Reading a minibinder's interface with an LPS-assembly lipoprotein

The target is an LPS-assembly lipoprotein from Rhodospirillales, possibly a single domain of it: MLSFKFYVLLLSLWSLFGCGFQPLYERHNNGGIADRFLEIEVAPVKNHLGQQFRNELTHQLHGGVTRNRITYRLVTELTESQASLAVQKSAFATRANLTVAANFTLIRDADQMAVFSSTGQSVVSFNILDSEFASSLAKRNARSRAVRELAVAMRLKLASYFESIRKNPGHTNEAK

The starting design is a helical minibinder of 77 residues: SHREQLENFILEGLQNLDEVEPELKAAESLEERKEVIKRFSKRMAKERGFTLTEKELKLTVKVLAGAAEINVEEAAQ

Computed backbone of the complex, before any changes:
Amino acid sequence: MLSFKFYVLLLSLWSLFGCGFQPLYERHNNGGIADRFLEIEVAPVKNHLGQQFRNELTHQLHGGVTRNRITYRLVTELTESQASLAVQKSAFATRANLTVAANFTLIRDADQMAVFSSTGQSVVSFNILDSEFASSLAKRNARSRAVRELAVAMRLKLASYFESIRKNPGHTNEAK
Amino acid sequence: SHREQLENFILEGLQNLDEVEPELKAAESLEERKEVIKRFSKRMAKERGFTLTEKELKLTVKVLAGAAEINVEEAAQ
Repeated sequence: MLSFKFYVLLLSLWSLFGCGFQPLYERHNNGGIADRFLEIEVAPVKNHLGQQFRNELTHQLHGGVTRNRITYRLVTELTESQASLAVQKSAFATRANLTVAANFTLIRDADQMAVFSSTGQSVVSFNILDSEFASSLAKRNARSRAVRELAVAMRLKLASYFESIRKNPGHTNEAK
Repeated sequence: SHREQLENFILEGLQNLDEVEPELKAAESLEERKEVIKRFSKRMAKERGFTLTEKELKLTVKVLAGAAEINVEEAAQ
């Protein structure tokens, strides 16, 4: 009996924190683009690198917001390649480049139309060390950096697409 | 396992190298950069309550110092 009234009182107190100091943050956003990002579901991407990319891009698009009206689905295919830079030797090891590339398609859920397609890539360097243990860690870190940079590049292409259709409805469906 | 703990420790160090970027840029030699990384590694281990053997510390410094060199070169482009 007392706990029910106490619970109601706590709920009432909690609702009072919702008033006051919130509007300043959204004036820095180009208000329509951030809302469009919230409408995108990043579809599952195969393998561990793909899951890592999906998580990173979802975080960059949604900013931690967990309830969204999804009106777009983003389908992505990733490839990974590595090339050793045999002519470049640092003070510590042979250098290698890791390339992560994506082909992506933005699909509008209302009509299942592919409204935008593009590509992106990220190239990062890491050391090949004389220990397989150390080299595996350097490469795992390189994958994380490449995925984060790739997600930034794709977010920018999506932003450019939404800005282009805001200005010129019906003219462009592909980033340059 | 201890191997997984060491792996996660080194990966966290790689992700947080920017904490010592000013000291790395101020260093005038490879040995100074290695000392910066060694101090960073020891501080990070203490904060986590993680004990490094001397061999593990040398390995950590090797991985982190190499990555710090690459990050400086990429930023210069």

The binder's first and third helices rest against a target helix bearing Phe133, Ala134, Leu137, Arg140 and Asn141. The third also reaches the target's strand residues Arg95 and Ser125 to Asn127, and its loop residue Asp130, while the second meets the target's Phe92. All structures and outcomes here are computed, and none has been tested by experiment. Each mutant is compared with the parent sequence, meaning the best design so far.

1. The binder's Leu14, in the first helix, packs against the target's Asn141. What follows from changing leucine 14 to asparagine? Prediction: affinity decreases. The mutant has no reliable docked structure, so the parent stays. A shorter, polar side chain may fill this spot poorly, even beside a polar partner.

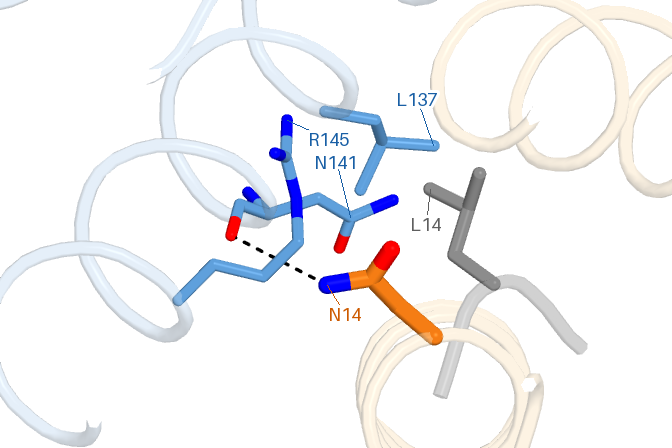
Leucine 14 to asparagine beside the target's Leu137, Asn141 and Arg145, with the old side chain gray, the new one orange and target residues blue. In every panel, a dashed line is a polar contact in that particular model; some don't hold up in repeat predictions, and the text doesn't count them.

2. In the binder's third helix, Glu69 hydrogen-bonds to the target's Ser90. How does glutamate 69 to phenylalanine fare? Prediction: this mutant is expected to be a weaker binder, and is dropped. Its placement on the target is uncertain, but a phenyl ring cannot supply the carboxylate's hydrogen bond, which may explain the loss.

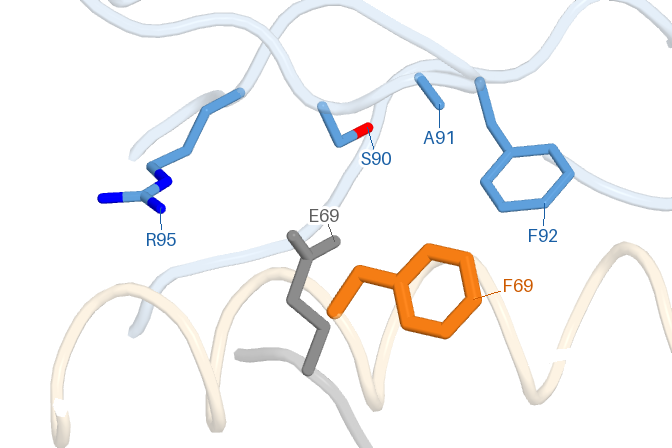
Glutamate 69 to phenylalanine near the target's Ser90, Phe92 and Arg95.

3. The binder's Lys34, in the second helix, lies against the target's Phe92, and its Glu73, in the third, forms a salt bridge with Arg95. What about lysine 34 to glutamate together with glutamate 73 to tryptophan? Prediction: affinity falls, and neither swap is kept. No dependable complex emerges. Removing the charge facing Arg95 is a plausible cause, though either swap could be responsible.

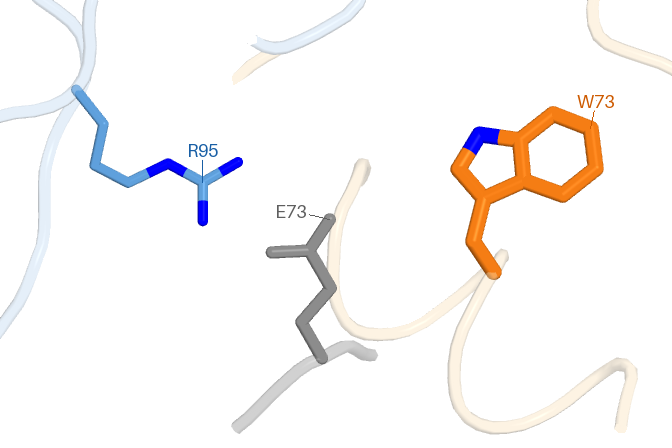
Glutamate 73 to tryptophan by the target's Arg95, with the mutant overlaid on the parent's pose.

4. Lys62, in the binder's third helix, makes a salt bridge with the target's Asp130. What does lysine 62 to tyrosine do? Prediction: affinity increases, and this mutant becomes the parent sequence. Tyr62 packs against the target's Phe92 and Leu129 and hydrogen-bonds to the Asp130 backbone. Covering these hydrophobic loop residues while keeping a polar link probably outweighs an exposed charge pair.

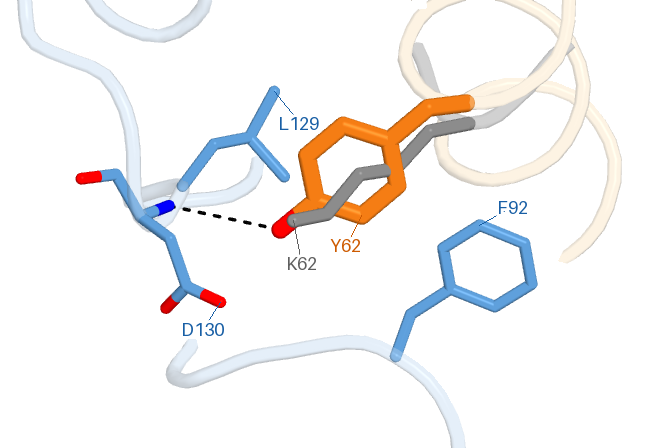
Lysine 62 to tyrosine among the target's Phe92, Leu129 and Asp130.

5. The binder's Ile10, in the first helix, rests on the target's Leu137, while its Glu73 pairs with Arg95. What happens when both are shortened, isoleucine 10 to valine and glutamate 73 to aspartate? Prediction: a weaker binder is expected, so the parent stands. Val10 still meets Leu137, and Asp73 forms salt bridges with both Arg95 and the target's Lys89. These contacts do not explain the decline.

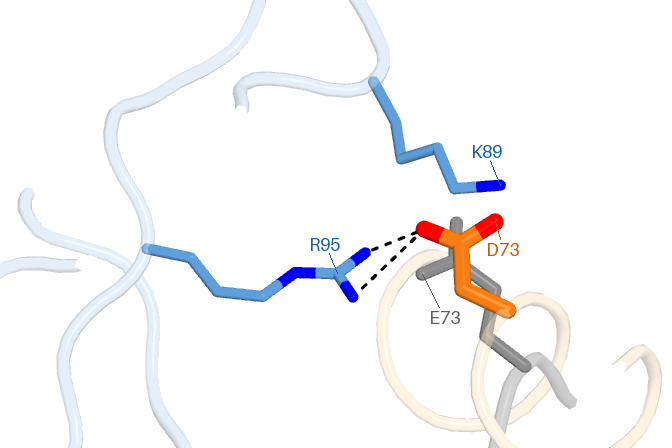
Glutamate 73 to aspartate with the target's Lys89 and Arg95.

6. Leu30, in the binder's second helix, leans on the target's Phe92. What comes of leucine 30 to proline? Prediction: affinity is about unchanged, and the parent is retained. Pro30 makes no lasting contact with the target, suggesting that the leucine contributes little. Proline often disrupts helices, but may be tolerated this near the start of one.

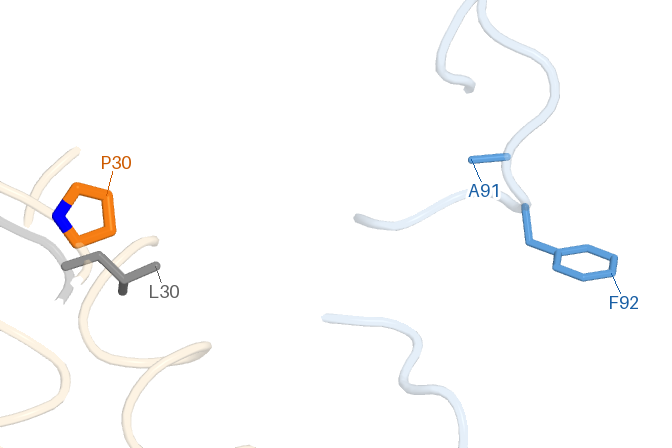
Leucine 30 to proline near the target's Ala91 and Phe92.

7. The binder's Ile70, in the third helix, nestles against the target's Arg95, Ser125, Phe126 and Asn127. How does isoleucine 70 to valine compare? Prediction: affinity decreases, and isoleucine stays. Val70 no longer reaches Asn127. The binder's Ile10 and Glu69 gain contacts, but these apparently cannot make up for looser packing against the strands.

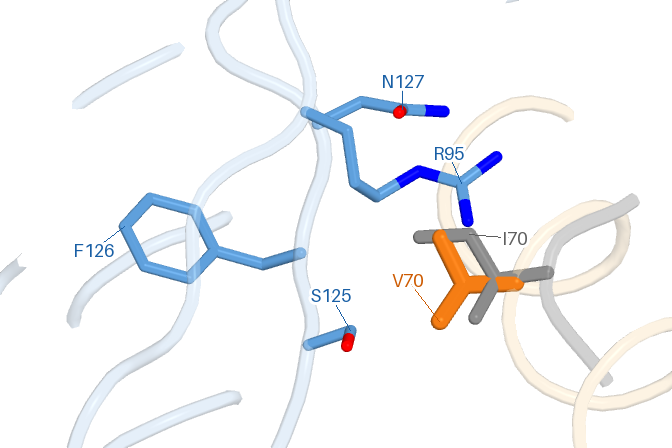
Isoleucine 70 to valine against the target's Arg95, Ser125, Phe126 and Asn127.

8. The binder's Leu14 touches the target's Asn141, whereas its Ile37, in the second helix, has no regular target partner. What do leucine 14 to methionine and isoleucine 37 to leucine yield? Prediction: the mutant is expected to be a stronger binder, and both swaps carry forward. Met14 spans Leu137 and Asn141, while Leu37 stays off the target. The binder's Glu69 gains hydrogen bonds to Ser90 and the Ala91 backbone, though its Ala65 loses packing on Phe92. Methionine's flexible reach may help, but the swaps' effects cannot be separated.

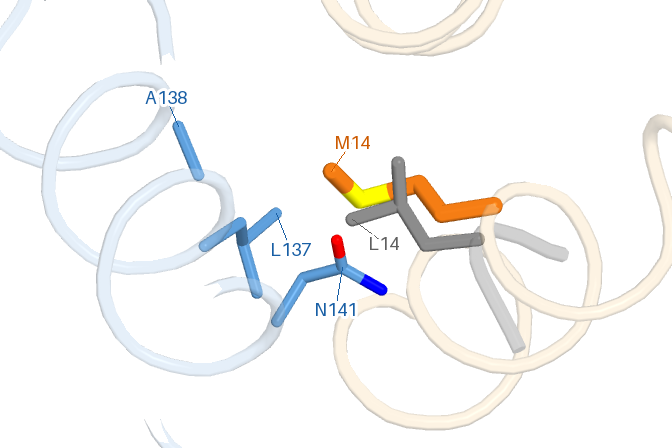
Leucine 14 to methionine beside the target's Leu137, Ala138 and Asn141.

9. The binder's Glu69 now hydrogen-bonds to the target's Ser90, Asn127 and Ala91 backbone, packs on Phe92 and pairs with Arg95. What is the effect of glutamate 69 to valine? Prediction: affinity drops, and the swap is discarded. Val69 only grazes Arg95. Like phenylalanine, it lacks the polar, charged tip that seems to suit this spot.

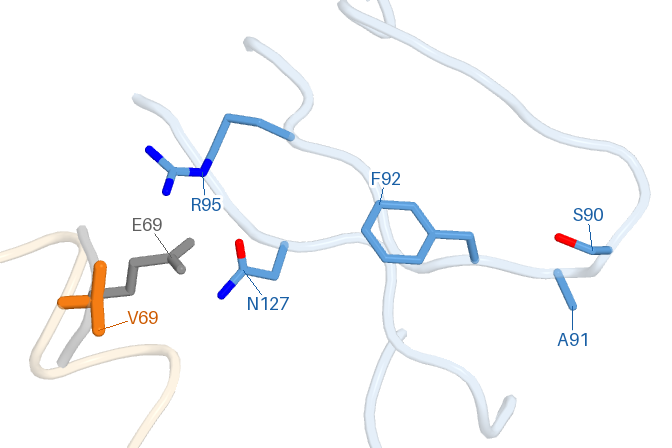
Glutamate 69 to valine near the target's Ser90, Ala91, Phe92, Arg95 and Asn127.

10. Gly66, in the binder's third helix, hydrogen-bonds through its backbone to the target's Asn127. Where does glycine 66 to asparagine lead? Prediction: affinity holds roughly level, so the parent remains. Asn66 bonds to Asn127 and packs on Leu129, and the binder's Glu74 engages the target's Ser125 and Arg145. However, the binder's Tyr62 leaves Phe92 and its Glu69 leaves Ser90, so gains and losses may cancel.

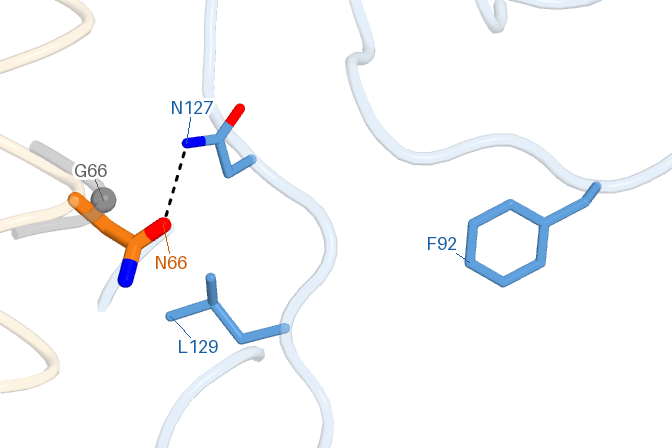
Glycine 66 to asparagine with the target's Phe92, Asn127 and Leu129.

11. At the same position facing the target's Asn127, what about glycine 66 to tyrosine? Prediction: this one is expected to bind more weakly, and is set aside. Tyr66 packs on Asn127 and Leu129 without the hydrogen bond. The binder's Tyr62 loses Phe92 and its bond to Asp130, and its Glu69 loses the bond to Ser90, suggesting that the ring crowds its neighbors.

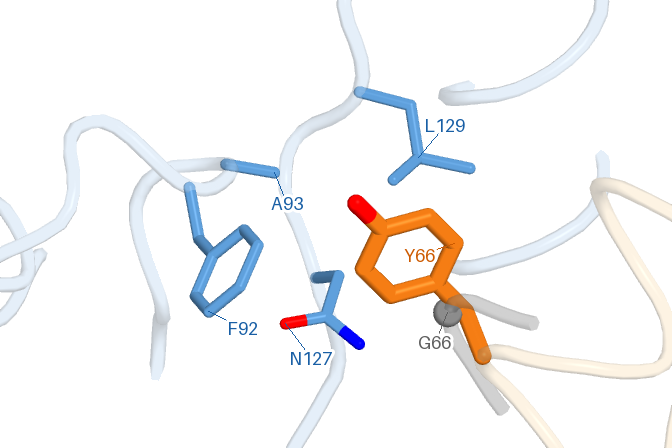
Glycine 66 to tyrosine amid the target's Phe92, Ala93, Asn127 and Leu129.

12. The binder's Met14 covers the target's Leu137 and Asn141, and its Glu69 holds the polar network around Arg95. How do methionine 14 to asparagine and glutamate 69 to glutamine fare together? Prediction: affinity decreases sharply, leaving the parent in place. The mutant cannot be docked with confidence. Asparagine at 14 was already unfavorable alone, and losing the charge at 69 may add to the cost.

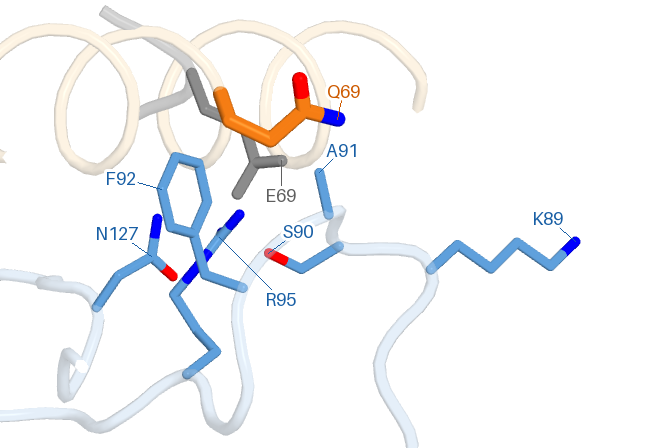
Glutamate 69 to glutamine near the target's Ser90, Arg95 and Asn127, with the mutant overlaid on the parent's pose.

13. Gln15, in the binder's first helix, just brushes the target's Asn141 and Ser144. What does glutamine 15 to leucine bring? Prediction: a weaker binder is expected, and glutamine is kept. Leu15 only skims Asn141, and the binder's Met14 slips off Leu137. A hydrophobic group probably gains little at this polar rim and may disturb the packing next door.

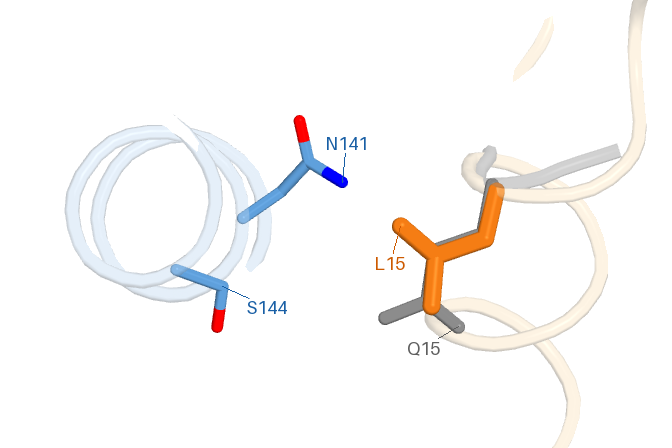
Glutamine 15 to leucine by the target's Asn141 and Ser144.

14. The binder's Met14 lies on the target's Leu137 and Asn141, and its Ala65, in the third helix, lightly touches Phe92. What results from methionine 14 to glutamine with alanine 65 to valine? Prediction: affinity falls steeply, and both swaps are dropped. Gln14 keeps Asn141 and bonds to the Leu137 backbone, while Val65 has no stable target contact. The binder's Leu11 loses Leu137 and its Glu69 loses Ser90, although its Glu74 gains Arg145. Lost hydrophobic cover on Leu137 is a plausible cause, but valine may share the blame.

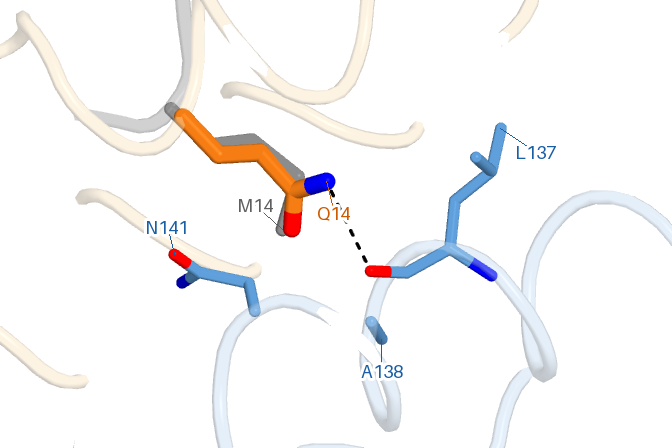
Methionine 14 to glutamine beside the target's Leu137, Ala138 and Asn141.

15. The binder's Gly66 bonds to the target's Asn127, while the adjacent Ala67 makes no consistent target contact. What do glycine 66 to serine and alanine 67 to glutamine do? Prediction: affinity increases, and both swaps are adopted. Ser66 hydrogen-bonds to Asn127 and packs on Phe92 and Leu129, while Gln67 brushes Asn141 and Arg145. The binder's Glu74 gains a salt bridge with Arg145, and its Tyr62 loses Ala134. Serine may fill the gap without crowding, though neither swap is tested alone.

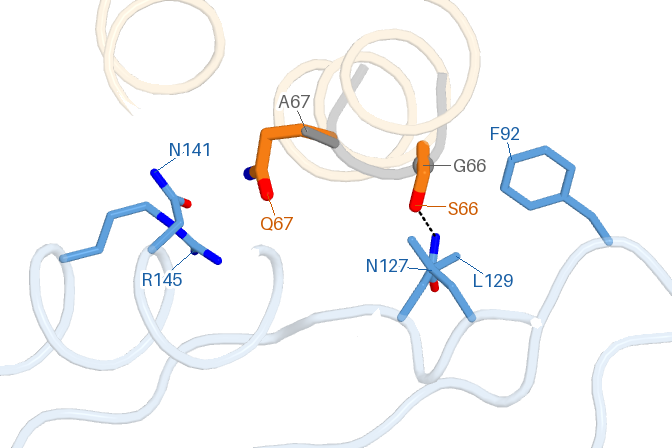
Glycine 66 to serine and alanine 67 to glutamine with the target's Phe92, Asn127, Leu129, Asn141 and Arg145.

The best design carries Met14, Leu37, Tyr62, Ser66 and Gln67, has a confidently modelled interface, and is predicted to bind far more strongly than the start: SHREQLENFILEGMQNLDEVEPELKAAESLEERKEVLKRFSKRMAKERGFTLTEKELKLTVYVLASQAEINVEEAAQ

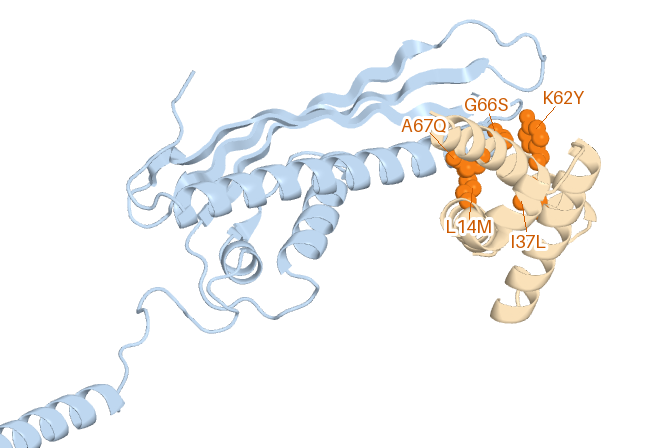
The final complex, with the target pale blue, the binder pale orange and side chains that differ from the start as orange spheres.

Along the target's helix, the predictions favor hydrophobic cover for Phe133, Ala134 and Leu137, supplied by the binder's Leu6, Ile10, Leu11, Met14, Leu59 and Val63, with its Arg3 on Phe133 and its Glu7 paired with Arg140. At the target's Phe92 and Leu129, they favor tyrosine at binder position 62 and a small residue at 66 that can hydrogen-bond to Asn127. Against the strands, they favor isoleucine at 70, and the best design has glutamates at 69 and 73 for the target's Arg95 and at 74 for Arg145. They argue against polar amides at binder position 14, leucine at 15, a large ring at 66, hydrophobic residues at 69 and shortening 70 to valine.